The target was the COR domain of the probable serine/threonine-protein kinase roco6 from Dictyostelium discoideum: PELYLKLEKLIIKKRSTLVPPVLTWQSFSQMVLSNLDFHDEIHVKVATKALVPLGSISFFDEPGLDQYVFLDPQWLTGVFSSIITTKHKFIKDGVLKKSDLYQIWKPPHFIEDEGLHSLLINLLERFELMFPLDS

The starting design was an 86-residue minibinder: RPFEELSPEEQAEVEENRLFIIGRGPNGTPRQQSATLARAIGRLLAFQGVSAEKLEIHRRASARAIAGELPVDDLVATARRAFAAR

Predicted starting complex, target first:
């Protein structure tokens, strides 16, 4: 409980300096282990998952989705909006080239990272917002 | 990793692959897009396991968006409130 409050404070502090507010799980767990008295990565994961319902962080403990943590869950609604509602020239008749994501998901609000793009695509597919046409 | 740092095989995959976006097809309307966004946000909130109170705040906004009675900006703002409330 006290350790979980410290974790939440660390997340909020890191969120304020990170654009986009996204870390790999590996970087996040190392940051936590370096700054707080957690026993190991398993202990970090249990605590992180306990914070998810509180809205402090988003983490999807499922294969294909568990490589990143989102220190600001609100950022994910922007991701959804960028694809579903935002006007741009890259979607024609519902079809988007994966390569055009580098134009939609670009700095300063995103990083140019195929790993993050792949995770976000998996997430959008998981929530039935998109599906691949070429596999 | 930026596109330029990907292997040639990875670059080809990114350039060849296409995605279909629900609500953006040839007959997609702004109302249908708002409805799709509302459902996506609702699924995210439910997956997070947020409190029933937060889910209900979004559910009411979602119903209005699906009915064409709520602009997208107001839907996003409601989601922000749902995530921020303790």
């Amino acid at each position: 409980p006290e350790l979980y409050l410290k974790l939440e404070k660390l997340i909020i502090k890191k969120r304020s300096t990170l654009v986009p507010p996204v870390l790999t799980w590996q970087s996040f767990s190392q940051m936590v282990l370096s700054n707080l008295d957690f026993h190991d990565e398993i202990h970090v994961k249990v605590a992180t998952k306990a914070l998810v319902p509180l809205g402090s962080i988003s983490f999807f403990d499922e294969p294909g989705l568990d490589q990143y943590v989102f220190l600001d869950p609100q950022w994910l609604t922007g991701v959804f909006s960028s694809i579903i509602t935002t006007k741009h020239k890259f979607i024609k008749d519902g079809v988007l080239k994966k390569s055009d994501l580098y134009q939609i998901w670009k700095p300063p609000h995103f990083i140019e990272d195929e790993g993050l793009h792949s995770l976000l695509i998996n997430l959008l597919e998981r929530f039935e917002l998109m599906f691949p046409l070429d596999s | 990793r930026p596109f330029e740092e990907l292997s040639p095989e990875e670059q080809a995959e990114v350039e060849e692959n296409r995605l279909f976006i629900i609500g953006r097809g040839p007959n997609g309307t702004p109302r249908q897009q708002s409805a799709t966004l509302a459902r996506a946000i609702g699924r995210l909130l439910a997956f997070q396991g947020v409190s029933a109170e937060k889910l209900e705040i979004h559910r009411r906004a979602s119903a209005r968006a699906i009915a064409g009675e709520l602009p997208v900006d107001d839907l996003v703002a409601t989601a922000r409130r749902a995530f921020a409330a303790r």

The site had two parts. The binder's strand, residues 19 to 22, made backbone hydrogen bonds to the target segments around Leu96 and Phe131. Its second helix lay across a largely hydrophobic surface formed by target Phe60, Phe80, Ile84 and Phe127, while its fourth helix reached target Pro73 and Gln74. All structures and binding outcomes here were computed, not measured. Each variant was built on the best design so far, the incumbent.

Versus the starting design, the p.Ile21Thr variant was predicted to be the stronger binder. Ile21 had nestled among target Ile83, Ile91, Leu96 and Met130, its backbone bonded to Gly94. Thr21 instead paired with target Phe131 and touched Leu133, as the strand slipped by one residue. The binder's N-terminus lost contacts, while its Glu15 gained a salt bridge to target Lys98. The benefit may have come from the whole rearrangement more than from threonine's own contacts. This became the incumbent.

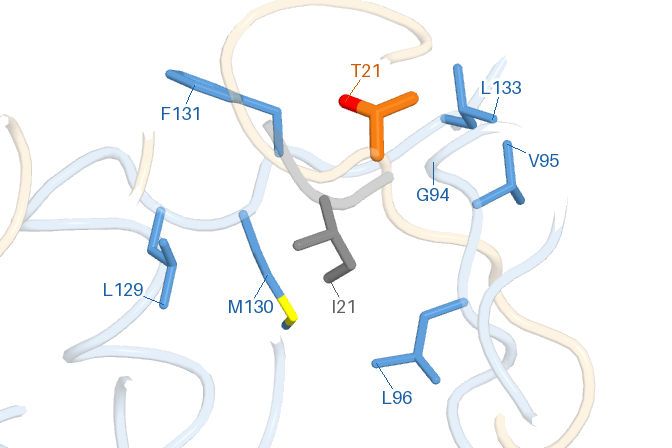
The p.Ile21Thr edit, with the old side chain gray, the new one orange, and target residues including Gly94, Leu96, Phe131 and Leu133 blue. Here and below, any dashes link polar atoms that lie close in one sampled model; the text goes by what most predictions agree on, which may be fewer bonds.

With p.Pro30Ser and p.Arg86His, the binder was expected to bind about as tightly, so the incumbent stayed. Pro30 had only grazed target Thr86, and neither new residue held a steady contact. The lost salt bridge from Arg86 to target Glu8 seemed dispensable.

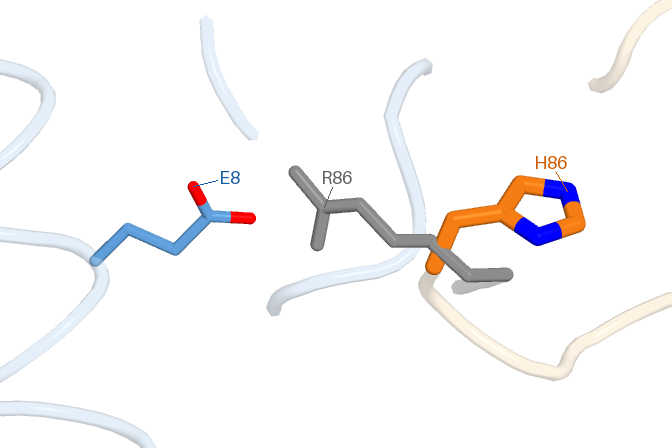
The p.Arg86His edit beside target Glu8.

Predicted affinity for the variant with p.Ile41Leu and p.Leu44Phe went up slightly, and both edits were kept. Ile41 had scarcely reached target Phe80, whereas Leu41 rested against it and Thr77. Phe44 retained the leucine's contacts with target Phe60, Leu76, Phe80 and Phe127 and added Thr77. Fuller coverage of this hydrophobic patch plausibly helped, though neither edit was tested alone.

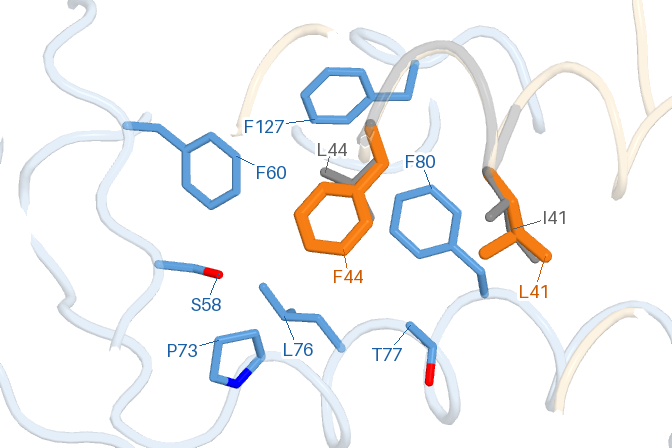
The p.Ile41Leu and p.Leu44Phe edits with target Phe60, Thr77, Phe80 and Phe127.

With p.Glu16Tyr and p.Phe83Trp, modelled binding came out weaker than for the incumbent. Tyr16 gained contact with target Tyr102 but lost a hydrogen bond to Ser99. Trp83 stayed against target Pro73, Gln74 and Thr77 but left Gly55. The indole may have been too bulky there, although either edit could have been responsible.

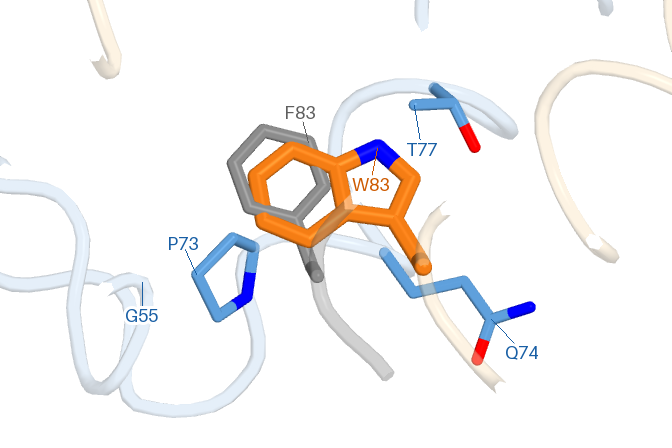
The p.Phe83Trp edit near target Gly55, Pro73, Gln74 and Thr77.

Carrying p.Arg24Asn and p.Leu37Ile, the design was predicted to be a weaker binder than the incumbent. Asn24 gave up the arginine's salt bridge to target Glu128 and its contact with Phe131. Leu37 had spanned target Phe80, Ser81, Ile84 and Leu129, but isoleucine, which branches closer to the backbone, reached only Ile84. Either loss could explain the decline.

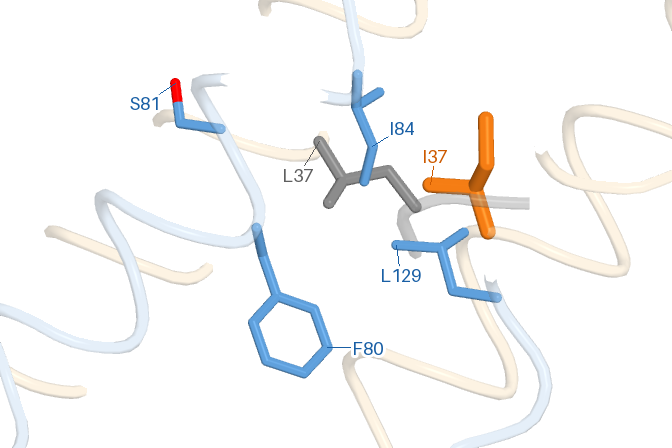
The p.Leu37Ile edit with target Phe80, Ser81, Ile84 and Leu129.

The computed effect of p.Leu37His and p.Arg86Asn on binding was a reduction. His37 likewise kept only target Ile84, and its polar ring was probably a poor match for that greasy surface. Asn86 also lost the salt bridge to target Glu8, merely brushing Leu54 and Gly55.

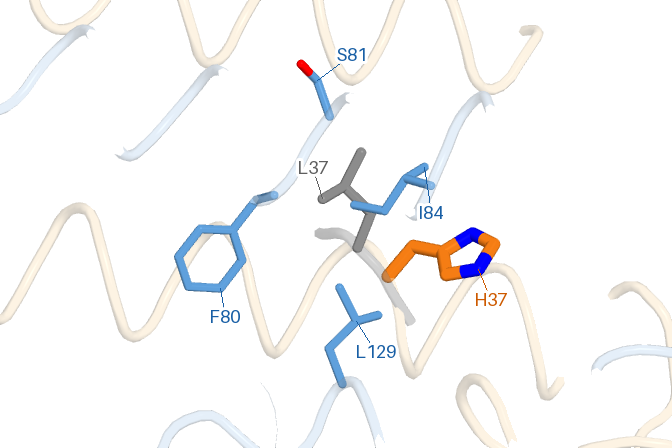
The p.Leu37His edit with target Phe80, Ser81, Ile84 and Leu129.

Against the incumbent, the variant with p.Phe20Trp and p.Arg43Tyr was predicted to be the weaker binder. Phe20 had sat among target Lys98, Ile121, Met130, Phe131 and Pro132, and tryptophan extended this to Leu96, Leu101 and a hydrogen bond with Glu125. However, Tyr43 could not keep the salt bridge to target Glu128, and binder Glu16 and Asn17 lost hydrogen bonds. The larger ring may have gained its contacts at its neighbors' expense.

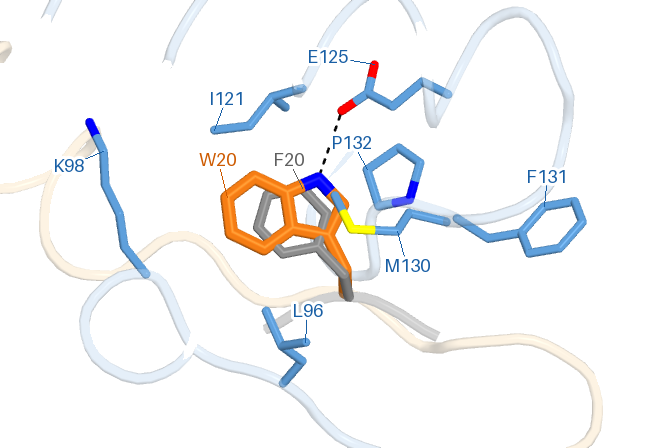
The p.Phe20Trp edit among target Leu96, Ile121, Glu125 and Met130.

With p.Glu16Met, the binder was expected to bind about as tightly, and the edit was not kept. At the end of the first helix, Met16 preserved the main-chain pairing with target Ser99 and added contact with Tyr102. That pairing needs no particular side chain, which may explain the tolerance.

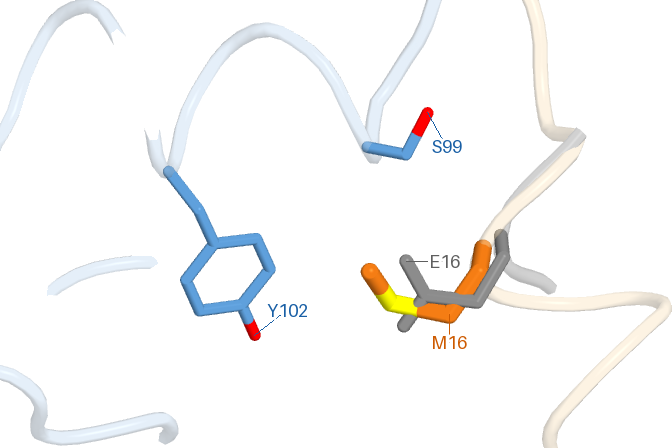
The p.Glu16Met edit beside target Ser99 and Tyr102.

Predicted affinity for the variant with p.Phe20Tyr and p.Arg80Gln stayed about the same, leaving the incumbent in place. Tyr20 reproduced the phenylalanine's contacts. On the fourth helix, Gln80 traded some hydrogen bonding with target Gln74 for a bond to Thr77. Both edits apparently preserved the local chemistry, aromatic in the pocket and polar on the helix.

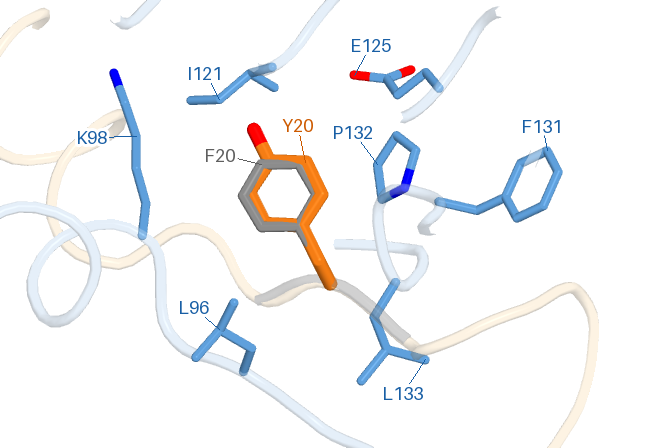
The p.Phe20Tyr edit among target Lys98, Ile121, Phe131 and Pro132.

With p.Gly28Lys and p.Arg43Lys, modelled binding came out slightly stronger, and both were carried forward. In the loop after the strand, Gly28 had only skimmed target Asp93 and Gly94, whereas Lys28 lay against Asp93. Lys43 still touched target Phe127 and Glu128 but lacked the arginine's salt bridge. A positive charge near target Asp93 may have outweighed that loss, though the edits were not separated.

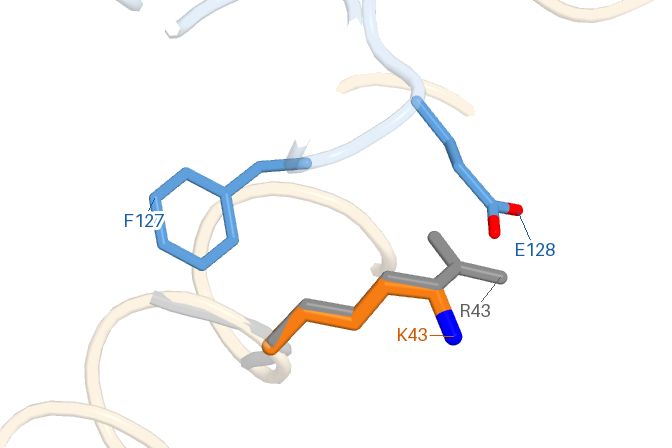
The p.Arg43Lys edit beside target Phe127 and Glu128.

Carrying p.Leu19Phe, the design was predicted to bind much like the incumbent, which stayed. Both side chains lay across target Val95, Lys97 and Leu133, with the same backbone bond to Leu133. The ring found no new partner at this strand position.

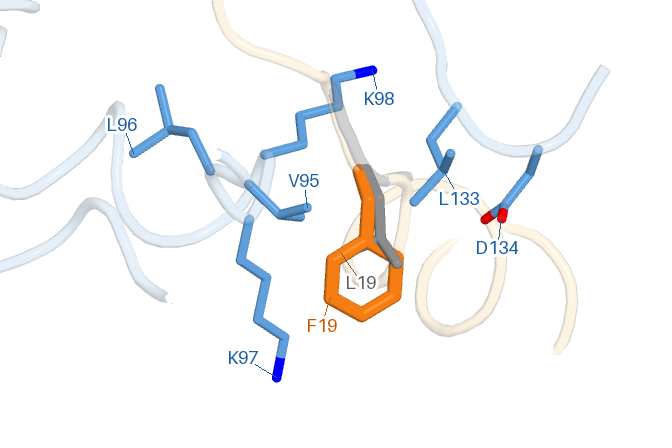
The p.Leu19Phe edit with target Val95, Lys97 and Leu133.

The computed effect of p.Phe20Asp and p.Leu37Phe on binding was a large reduction. Asp20 abandoned the pocket around target Ile121 and Met130, and its backbone switched from target Leu96 to Phe131 as the pose shifted. Burying a carboxylate is costly, which probably drove the move. Phe37 kept target Phe80 and Ile84 but lost Leu129, so it may have contributed too.

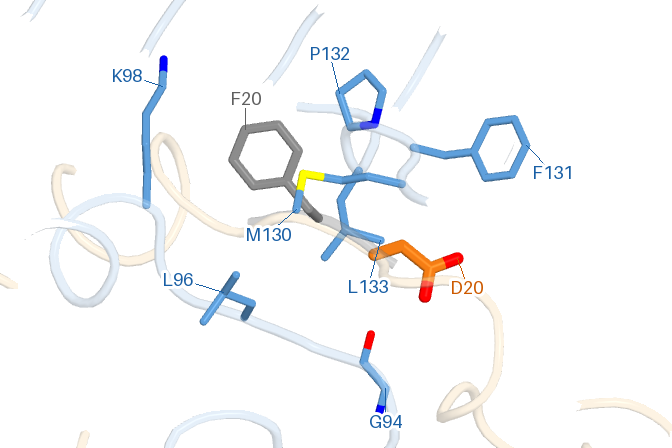
The p.Phe20Asp edit with target Leu96, Met130, Phe131 and Leu133.

Versus the incumbent, the variant with p.Leu19Lys and p.Phe44Leu was predicted to be about equally good, and was set aside. Lys19 held all the leucine's contacts, presumably through its long aliphatic stem. Leu44 lost target Leu76 and Thr77 but retained Phe60, Phe80 and Phe127, which seemed sufficient.

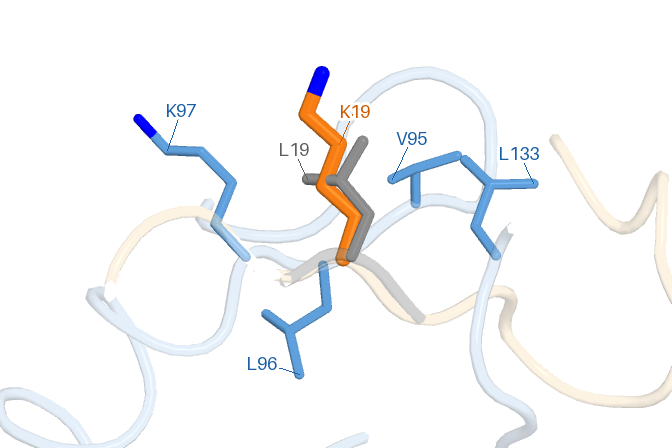
The p.Leu19Lys edit with target Val95, Lys97 and Leu133.

With p.Phe83Leu, the binder was expected to bind slightly more tightly, and this became the incumbent. Leu83 kept target Pro73 and Gln74 and released Thr77. Meanwhile binder Thr36, Ala40 and Phe44 picked up target Ile84, Phe127 and Pro73, respectively, although Phe44 left target Phe60. A smaller residue on the fourth helix perhaps let the second helix settle better.

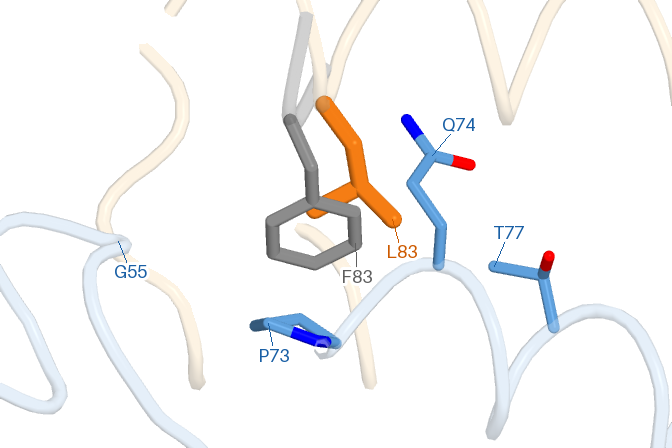
The p.Phe83Leu edit near target Pro73, Gln74 and Thr77.

Predicted affinity for the variant with p.Gln33Ile and p.Leu83Phe went down. Early in the second helix, Gln33 had touched target Ile84 and Ile91, whereas Ile33 reached only Ile84. Phe83 had the same partners as the leucine but undid a mildly favorable edit, so both changes may have cost something.

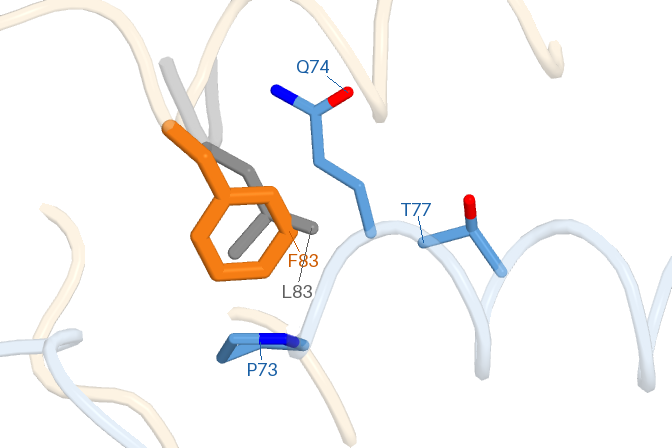
The p.Leu83Phe edit near target Pro73, Gln74 and Thr77.

With p.Thr21Ile and p.Ser34Ile, modelled binding came out about equal to the incumbent's, and neither was kept. Ile21 returned to target Ile83, Ile91, Leu96 and Met130, restoring the original strand register and N-terminal contacts. Ser34 had grazed target Ile84, while Ile34 found no steady partner. The contacts did not explain why threonine's earlier advantage disappeared in this setting.

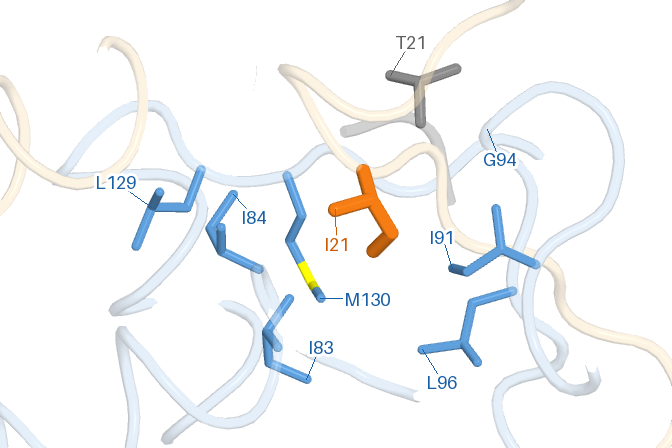
The p.Thr21Ile edit among target Ile83, Ile91, Leu96 and Met130.

Carrying p.Glu16Asp, the design was predicted to bind about as well as the incumbent, which remained. The shorter acid kept the backbone bond to target Ser99 and added a hydrogen bond to Tyr102. As with methionine, reaching that tyrosine brought no evident benefit.

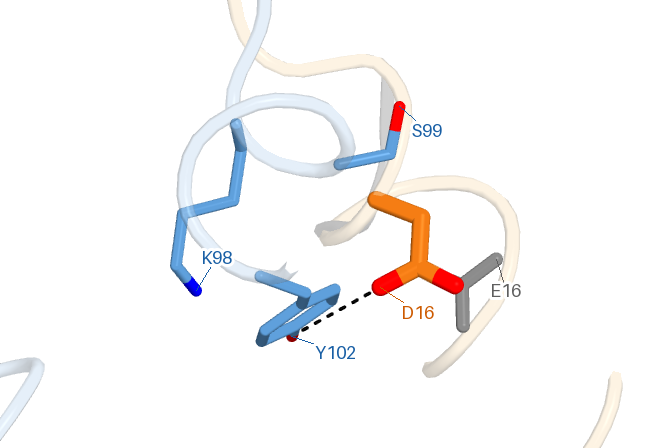
The p.Glu16Asp edit beside target Lys98, Ser99 and Tyr102.

Judged against the incumbent, the computed effect of p.Lys28Tyr and p.Gly49Phe was a reduction in binding. Tyr28 left target Asp93 for Lys87, Ile91 and Gly94, and Phe49 firmed up a marginal contact with target Pro53. Losing the lysine's charge, or a glycine that eased the turn after the second helix, may have outweighed the added packing.

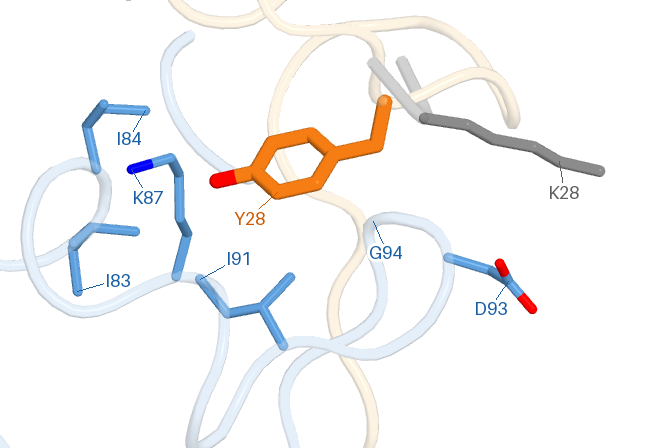
The p.Lys28Tyr edit with target Lys87, Ile91, Asp93 and Gly94.

The variant with p.Gln33Lys and p.Phe44Leu was predicted to be about as good a binder as the incumbent, and was not adopted. Lys33 lost target Ile91 and only brushed Ile84 and His88. Leu44 gave up target Pro73 and Thr77 but held Leu76, Phe80 and Phe127, again suggesting that leucine covered the essential part of the patch.

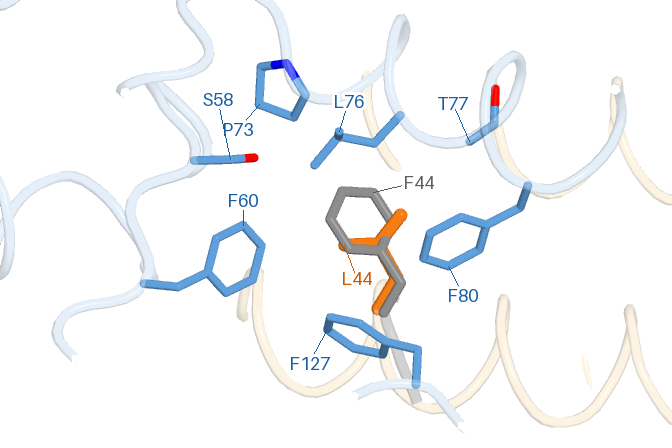
The p.Phe44Leu edit with target Pro73, Leu76, Thr77, Phe80 and Phe127.

The best design overall carried p.Ile21Thr, p.Gly28Lys, p.Ile41Leu, p.Arg43Lys, p.Leu44Phe and p.Phe83Leu: RPFEELSPEEQAEVEENRLFTIGRGPNKTPRQQSATLARALGKFLAFQGVSAEKLEIHRRASARAIAGELPVDDLVATARRALAAR

It was predicted to bind far better than the starting design, and its interface was modelled with confidence.

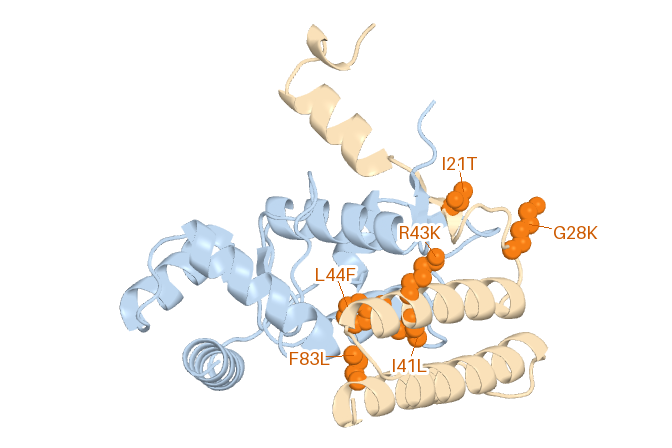
The whole final complex, with the target pale blue, the binder pale orange, and side chains that differ from the start as orange spheres.

Taken together, the predictions favored a binder strand bonded through its backbone to target Gly94, Leu96, Phe131 and Leu133, with phenylalanine or tyrosine at binder position 20 facing target Ile121 and Met130. Threonine at 21 supported that register, though its advantage depended on context. Binder positions 16 and 19, both held by backbone bonds, tolerated varied side chains.

On the second helix, they favored hydrophobic residues over target Phe80, Ile84 and Phe127: leucine at binder positions 37 and 41, and phenylalanine or leucine at 44. Leucine was slightly preferred to phenylalanine at 83, and lysines at 28 and 43 helped slightly as a pair. They argued against aspartate or tryptophan at 20, isoleucine, histidine or phenylalanine at 37, and tryptophan at 83, although each of these was seen only alongside another edit.